# Fitting a helical minibinder to a YxiG family protein

The surface this binder covers lies on a YxiG family protein from *Robertmurraya*. Strands bearing small polar and acidic side chains run across it, bordered by loops that expose aromatic rings among charged residues.

Target sequence: MENLNEKLGSLWASVIEKIDFNLMENSIRMNLKLTENGNVEYFEIAFKNVSSYYFLKNNGENRFSFYELEDGDYLELTSIDYFENGIGEISMNSSYEWTKEYYSSANFVIEIWSSLLLIEADIFELNKKTYTHLMKF

Starting binder, 89 residues: GRPLTREQKLRARSVAERADHLLRRHRATPEYKERKARGEAPPPGDLAYIALDEFLDLLEEAVEEGRPEEVDRYSAALEAILSQFRAAR

Predicted structure:
């Protein structure tokens, strides 16, 4: 039995060493490094057949405002969760009526520290393991 | 206060983000919200979350005031608590 969210939980707090958005291939790839008790584990993840993504950079709350990022600072994948039925419809509330024809959902919700990355993808890969038919909505 | 090294700042940010994430998820659960609405005392299972919150406040103060030894101490304390959550997964 596949429990994707259980597998995704193992990525918690890993350092993002590389992230690649490839619009020509409709893919997003990440190389992750997790260090725990001196042990290092590497993960390669990929989202494929990506139909939408949305990144909202938020440098967070007052509590963390003292921790300004500088060039060369690393970021961590704080969490990643899978929602097989999606998180609901995402559409634009815009005065430009034609933009309302564009809508999506997301079935992966990723926090990168205080930033949010939403992805709608039908295929996910973790190392050599492939998960397909992930959009049940 | 004394200046913190870049490494101390990043370590503090990392543990603070992890602690805050766990606290936000815990406080969003229906069980937590119901207990808070009824004014009930926290159950024993909440003790680790309470410790995260307390050390996070101490860490934030230590970072703000430039107390490098306290930053290291509270970062290490938070890491120890956070490792319990990872081990339970």
């Amino acid at each position: 039995m596949e429990n994707l969210n259980e597998k995704l939980g193992s990525l918690w707090a890993s350092v993002i060493e590389k992230i690649d958005f490839n619009l020509m291939e409709n893919s997003i790839r990440m190389n992750l490094k997790l260090t725990e008790n001196g042990n290092v584990e590497y993960f390669e993840i990929a989202f494929k057949n990506v139909s939408s993504y949305y990144f909202l950079k938020n440098n967070g709350e007052n509590r963390f405002s003292f921790y300004e990022l500088e060039d060369g600072d690393y970021l961590e994948l704080t969490s990643i969760d899978y929602f097989e039925n999606g998180i609901g419809e995402i559409s634009m509330n815009s005065s430009y009526e034609w933009t309302k024809e564009y809508y999506s959902s997301a079935n992966f919700v990723i926090e990168i520290w205080s930033s949010l990355l939403l992805i709608e993808a039908d295929i996910f890969e973790l190392n050599k393991k492939t998960y397909t038919h992930l959009m049940k909505f | 206060g004394r200046p913190l090294t870049r490494e101390q700042k990043l370590r503090a940010r990392s543990v603070a983000e992890r602690a805050d994430h766990l606290l936000r998820r815990h406080r969003a659960t229906p069980e937590y919200k119901e207990r808070k609405a009824r004014g009930e005392a926290p159950p024993p299972g909440d003790l680790a979350y309470i410790a995260l919150d307390e050390f996070l406040d101490l860490l934030e103060e230590a970072v703000e005031e430039g107390r490098p030894e306290e930053v290291d101490r509270y970062s290490a304390a938070l890491e120890a608590i956070l490792s319990q959550f990872r081990a339970a997964r």

The binder's first helix lies across the strands, between target Trp12 and Trp113. Its third helix meets the target loop carrying Arg63, Phe64 and Phe66, and its C-terminal tail reaches toward Trp12.

All structures and changes in binding described here are predictions, not measurements. Each trial mutates the best design so far and is compared with it, and mutations are carried forward only where stated.

## Trial 1: Arg6Val, Arg18Met, Arg86Leu

With Arg6Val, Arg18Met and Arg86Leu, the design is expected to be a much weaker binder. Binder Arg6 forms salt bridges with target Glu70 and Asp73, Arg18 lies against Trp12 and Ala13, and Arg86 pairs with Glu36. The variant cannot be placed reliably. Stripping positive charge from several sites facing an acidic target may be responsible.

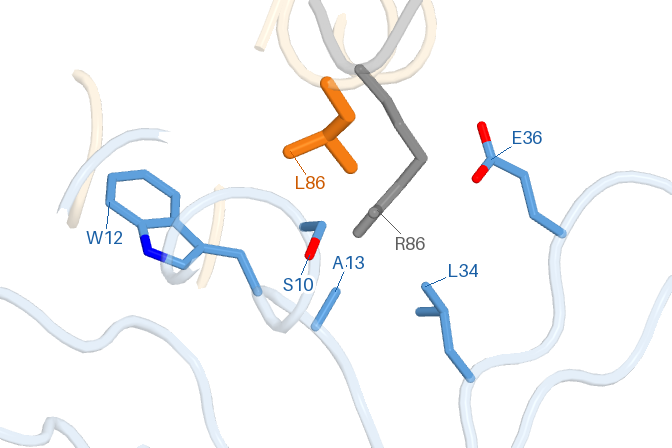
Arg86Leu near target Trp12, Leu34 and Glu36, with the old side chain gray, the new one orange and target residues blue. The close-ups each come from a single predicted structure, whose polar contacts are dashed; only those that persist from model to model count as bonds in the text.

## Trial 2: Arg6Ser, Arg11Leu, Asp57Glu

Arg6Ser, Arg11Leu and Asp57Glu leave expected binding about the same. Binder Ser6 only grazes target Glu70, Leu11 stays as marginal to Tyr74 as the arginine was, and Glu57 drops the salt bridge to Arg63. These charge pairs seem dispensable, perhaps because water competes well for exposed charges.

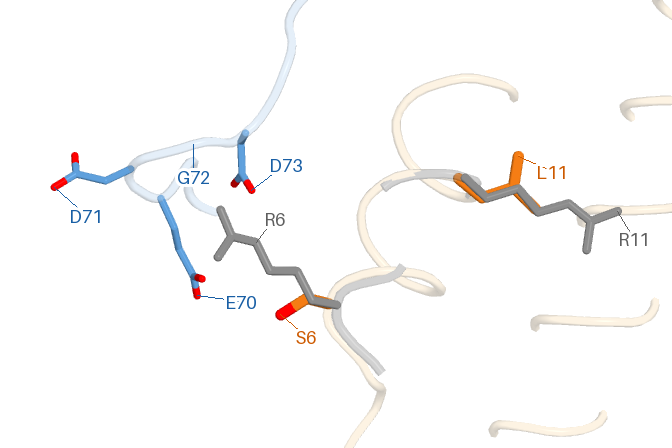
Arg6Ser and Arg11Leu beside target Glu70, Asp71, Gly72 and Asp73.

## Trial 3: Asp53Lys

Asp53Lys is expected to make an equally good binder. The third helix gives up a salt bridge to target Arg63, and the lysine finds no lasting partner. Binder Asp20, Asp57 and Glu60 also pair with that arginine, which may explain why the charge reversal is tolerated.

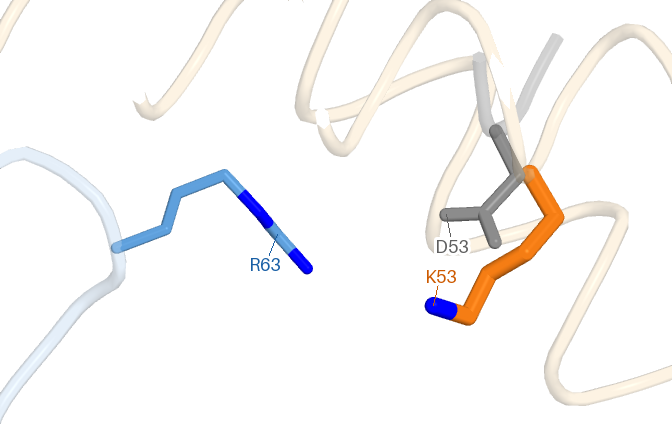
Asp53Lys opposite target Arg63.

## Trial 4: Leu10Glu

The Leu10Glu variant is expected to be a weaker binder. Leucine, on the first helix, rests against target Asp73 and Tyr74. Glutamate keeps only the tyrosine, and binder Arg13 loses touch with target Phe64. A carboxylate probably sits badly so close to Asp73.

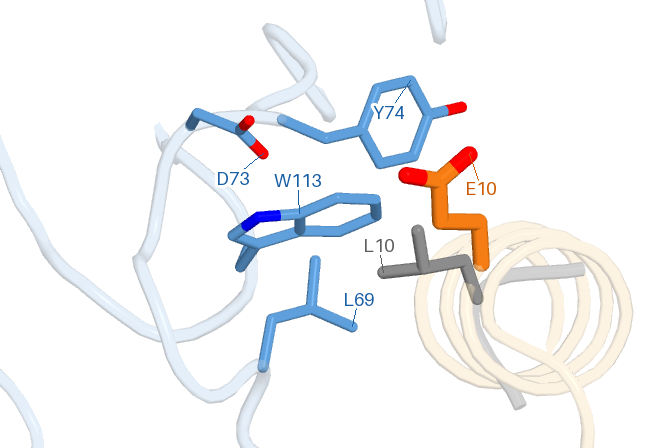
Leu10Glu among target Leu69, Asp73, Tyr74 and Trp113.

## Trial 5: Ser14His, Ala16Trp, Glu60Asp

Combining Ser14His, Ala16Trp and Glu60Asp is expected to give a far weaker binder. Binder Ser14 hydrogen-bonds to target Glu76, Ala16 touches Phe64, and Glu60 pairs with Arg63. No dependable complex emerges for the variant. Larger rings could crowd the first helix off the surface, and aspartate has less reach, but these effects cannot be separated here.

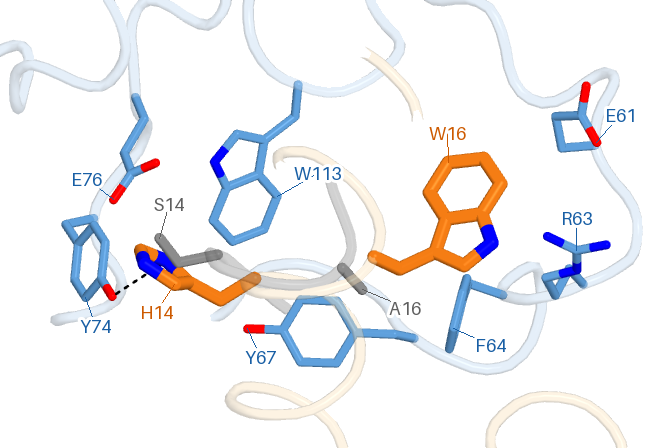
Ser14His and Ala16Trp near target Phe64, Tyr67, Glu76 and Trp113.

## Trial 6: Ala16Trp, Val63Tyr

Ala16Trp with Val63Tyr is expected to be neither a stronger nor a weaker binder. Binder Trp16 meets target Phe64 and Tyr63 meets Phe66, just as the smaller residues do. Since the tryptophan can be accommodated, suspicion for trial 5 shifts toward Ser14His, Glu60Asp or the combination.

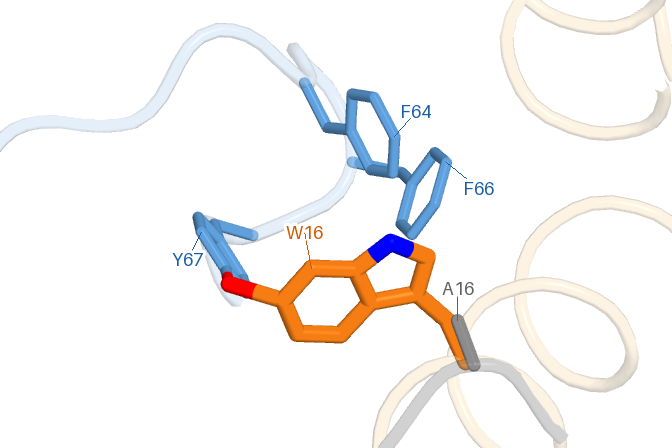
Ala16Trp beside target Phe64, Phe66 and Tyr67.

## Trial 7: Arg13Pro, Ala16Asp, Arg18Leu

A much weaker binder is expected from Arg13Pro, Ala16Asp and Arg18Leu. Binder Arg13 lies against target Phe64, Tyr67 and Trp113, Ala16 against Phe64, and Arg18 against Trp12. The variant's position is uncertain. Proline tends to break a helix, and aspartate is a poor neighbour for a phenyl ring, so either could contribute.

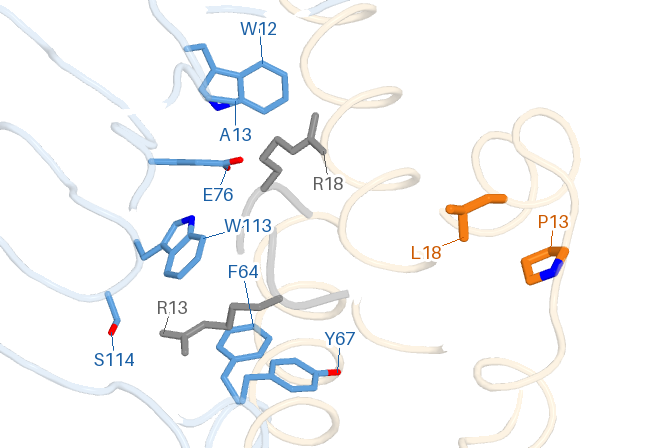
Arg13Pro and Arg18Leu, overlaid on the earlier design's pose, near target Trp12, Phe64, Tyr67 and Trp113.

## Trial 8: Leu22Phe, Arg24Gln, Glu64Asp

Expected binding holds steady with Leu22Phe, Arg24Gln and Glu64Asp. Binder Phe22 takes over leucine's contact with target Trp12. Gln24 cannot keep the salt bridge to Glu111, and the shorter Asp64 only brushes Phe66. These positions appear forgiving, although small gains and losses could be cancelling.

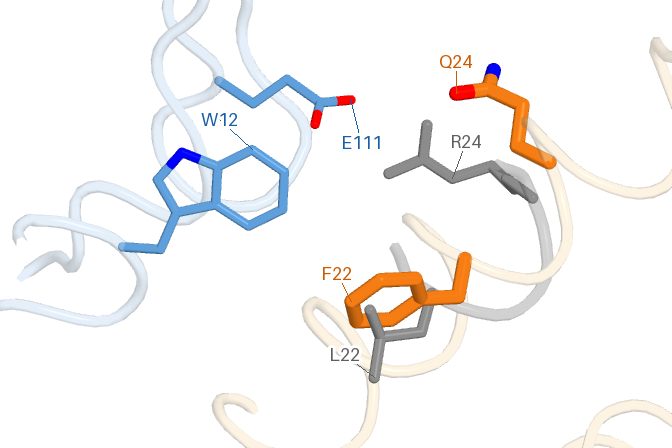
Leu22Phe and Arg24Gln with target Trp12 and Glu111.

## Trial 9: Arg13Trp, Glu17Leu, His21Tyr

With Arg13Trp, Glu17Leu and His21Tyr, the design is expected to be a stronger binder. All three sit on the first helix. Binder Trp13 keeps arginine's contacts with target Tyr67 and Trp113, adds Phe66 and Leu69, and hydrogen-bonds to the Phe64 backbone. Leu17 replaces a charged side chain against Trp113 with a nonpolar one. Tyr21 stays on Trp12 and trades histidine's hydrogen bond to Glu111 for one to Asp81.

Better burial of the target's aromatic surface is a plausible explanation, though the credit belongs to the set. All three mutations are carried forward.

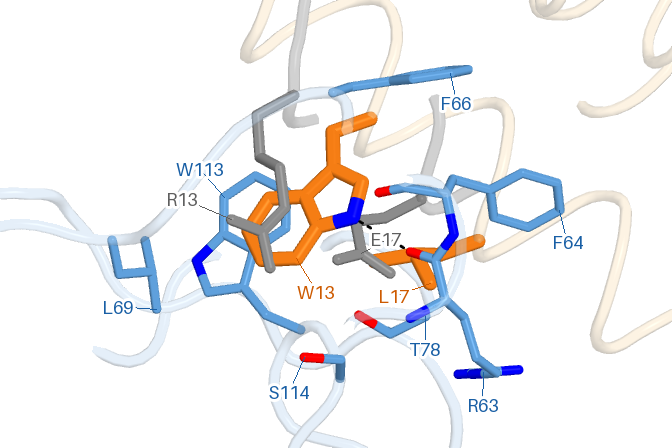
Arg13Trp and Glu17Leu among target Phe64, Phe66, Leu69 and Trp113.

## Trial 10: Leu10Gln

Leu10Gln is expected to give a comparable binder. Binder Leu10 now touches target Tyr67 and Trp113, and glutamine retains only Tyr67. Tolerance of this neutral amide suggests that charge was the trouble with glutamate in trial 4, although the surrounding binder residues have since changed.

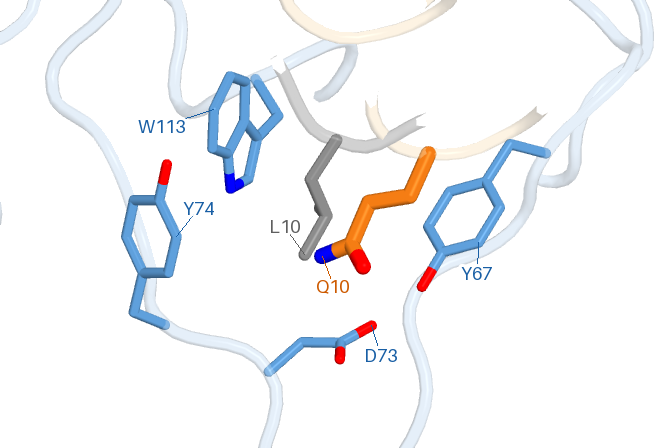
Leu10Gln near target Tyr67, Asp73, Tyr74 and Trp113.

## Trial 11: Ser14Tyr, Arg25Leu, Arg89Ser

Together, Ser14Tyr, Arg25Leu and Arg89Ser are expected to make a much weaker binder. Binder Ser14 bonds to target Glu76 and tucks against Trp113, Arg25 pairs with Asp81, and Arg89 rests on Gly9 and Trp12. The variant has no convincing placement. As in trial 5, a ring at position 14 may not fit, but losing the arginines could also matter.

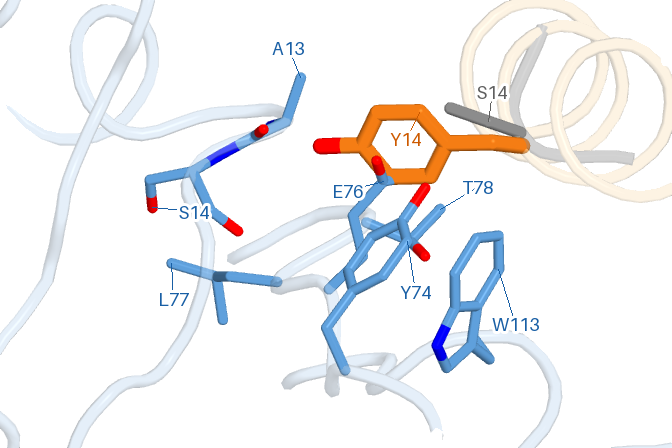
Ser14Tyr, overlaid on the earlier design's pose, near target Tyr74, Glu76, Thr78 and Trp113.

## Trial 12: Ala87Tyr, Ala88Val

Ala87Tyr and Ala88Val are expected to yield a stronger binder. Neither alanine in the tail holds a lasting contact. Binder Tyr87 now leans on target Glu6, while Val88 just grazes Ser10. The ring may help by extending the interface onto the target's N-terminal helix, even though binder Arg86 leaves Glu36. Both mutations join the best design so far.

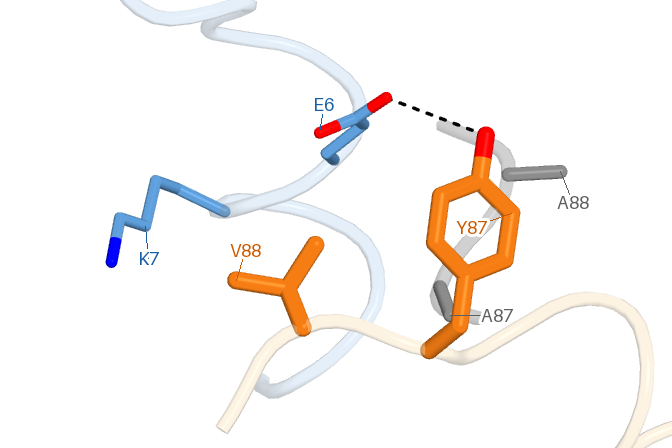
Ala87Tyr and Ala88Val near target Glu6 and Lys7, with the old binder overlaid on the new pose.

## Trial 13: Arg86Asp, Tyr87Arg, Val88Ile

Little change in binding is expected from Arg86Asp, Tyr87Arg and Val88Ile. Binder Asp86 gives up arginine's hydrogen bonds to the backbone of target Gly9, Ser10 and Trp12. Arg87 scarcely reaches Glu6, and Ile88 has no stable partner. The contacts do not explain why these losses cost so little.

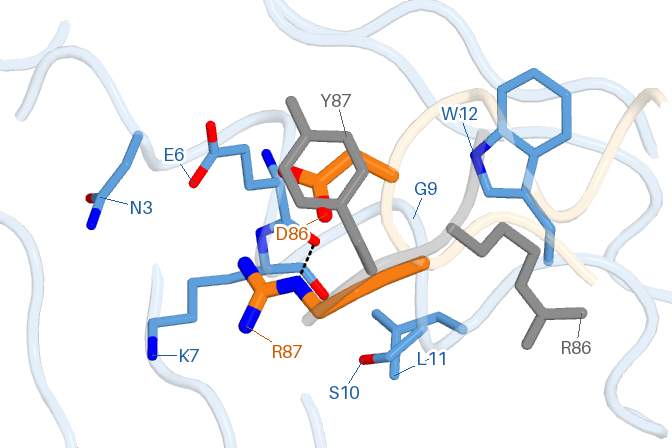
Arg86Asp and Tyr87Arg near target Glu6, Gly9, Ser10 and Trp12.

## Trial 14: Arg6Asp, Glu60Met

The variant carrying Arg6Asp and Glu60Met is expected to be a far weaker binder. Binder Arg6 pairs with target Glu70 and Asp73, and Glu60 lies against Phe64. The mutant cannot be positioned with confidence. Serine was tolerated at position 6, so repulsion from the acidic loop is a likelier cause than loss of the salt bridges, though Met60 may share the blame.

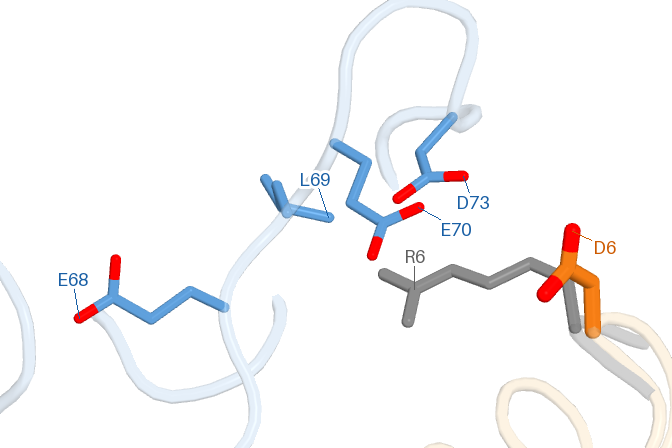
Arg6Asp, overlaid on the earlier design's pose, facing target Glu68, Glu70 and Asp73.

## Trial 15: Val63Ile

On its own, Val63Ile is expected to produce a much weaker binder. Binder Ile63 keeps valine's contact with target Phe66 and adds Phe64, while distant binder Arg6 lets go of Glu70. These contacts do not account for so large an effect. Nor does size alone, since tyrosine was tolerated here in an earlier background.

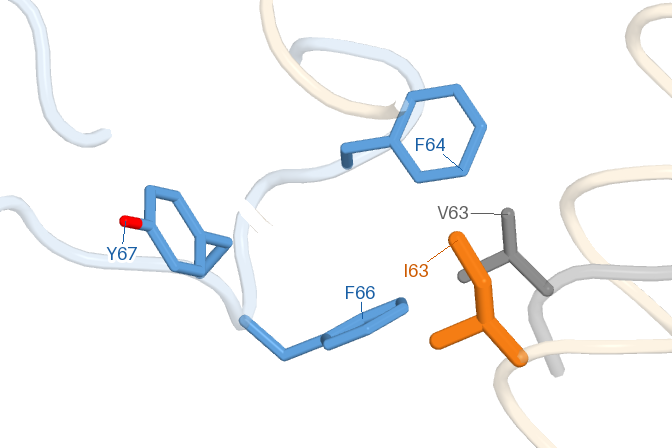
Val63Ile against target Phe64, Phe66 and Tyr67.

## Trial 16: Trp13Arg, Gln84Arg, Tyr87Ala

Trp13Arg, Gln84Arg and Tyr87Ala are expected to leave a far weaker binder. Binder Arg13 still reaches target Tyr67, Leu69 and Trp113, but loses Glu68 and the hydrogen bond to the Phe64 backbone. Ala87 no longer touches Glu6, and position 84 stays clear of the target. The result fits a useful role for the two rings without distinguishing between them.

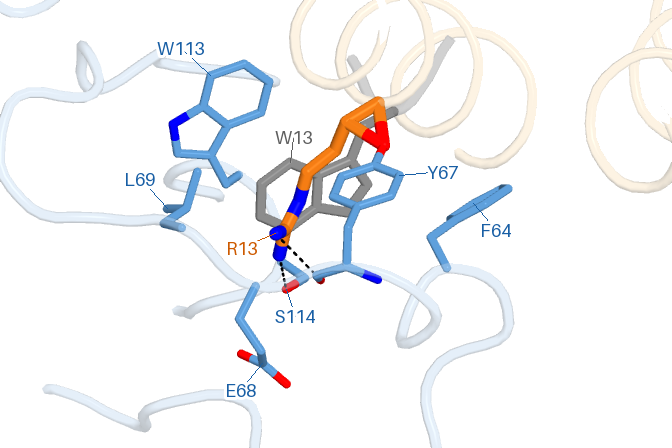
Trp13Arg among target Phe64, Tyr67, Leu69 and Trp113.

## Trial 17: Asp53Asn, Tyr87Lys

A weaker binder is expected with Asp53Asn and Tyr87Lys. Binder Asn53 loses the salt bridge to target Arg63, and Lys87 fails to engage Glu6 despite its opposite charge. Binder Arg89 also releases Ser10 and Glu36. A loosened tail may be the cause, but the case is uncertain because arginine at 87 was tolerated in trial 13.

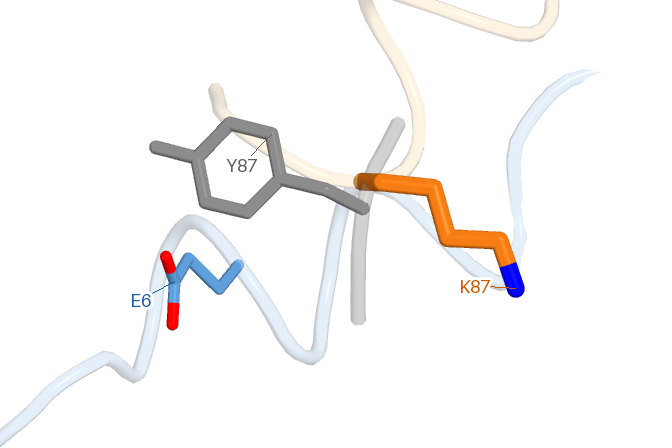
Tyr87Lys beside target Glu6.

## Trial 18: Lys9Arg, Asp53Glu

With Lys9Arg and Asp53Glu, the design is expected to be a much weaker binder. Binder Arg9 lies on target Tyr67 as lysine does. Glu53 loses Arg63, which binder Glu60 picks up. Since Asp53Lys broke the same salt bridge without penalty, the contacts offer no clear explanation.

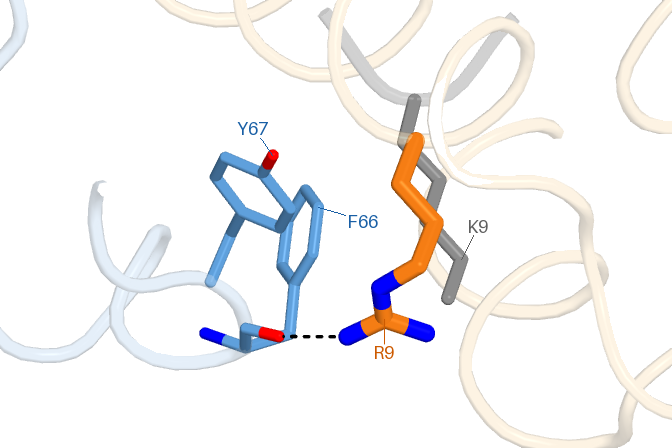
Lys9Arg next to target Phe66 and Tyr67.

## Trial 19: Val88Ala

Val88Ala is expected to give a stronger binder. Where valine only skims target Ser10, binder Ala88 settles against Trp12, perhaps because a smaller side chain lets the tail lie closer. Binder Arg6 also moves from target Glu70 to Tyr67. The mutation is kept. Because it restores the original alanine, it points to Tyr87 as the source of the predicted gain in trial 12.

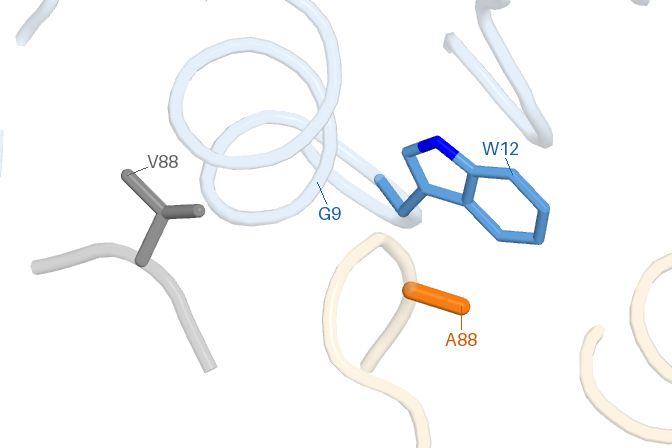
Val88Ala near target Gly9 and Trp12, with the old binder overlaid on the new pose.

## The resulting design

The best design overall carries Arg13Trp, Glu17Leu, His21Tyr and Ala87Tyr. It is expected to be a much stronger binder than the starting design, and its interface is modelled with confidence.

Final binder: GRPLTREQKLRAWSVALRADYLLRRHRATPEYKERKARGEAPPPGDLAYIALDEFLDLLEEAVEEGRPEEVDRYSAALEAILSQFRYAR

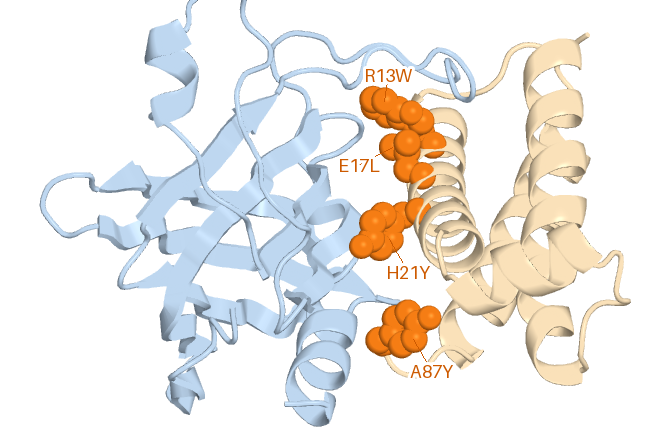
The final complex, with the target pale blue, the binder pale orange and side chains that differ from the start as orange spheres.

## What this target wants

The predictions favor a first helix that covers the target's aromatic residues. Binder Trp13 lies among target Phe66, Tyr67, Leu69 and Trp113, Leu17 spans Phe64, Thr78 and Trp113, and Tyr21 combines a ring against Trp12 with a hydrogen bond to Asp81. These were favored as a group. Binder Ser14, bonded to target Glu76, seems best kept small.

On the third helix, the predictions support keeping binder Leu56, Leu59, Glu60 and Val63 against target Phe64 and Phe66. In the tail, they favor tyrosine at 87, finally beside target Asn5, and alanine at 88 against Trp12, with Arg89 also resting on that ring and pairing with Glu36.

Several exposed salt bridges appear expendable, but the predictions argue against acidic residues at binder positions 6 and 10, near target Asp73. They also disfavor isoleucine at 63 and, on the evidence of combined mutations only, proline at 13, rings at 14 and removing several interface arginines at once.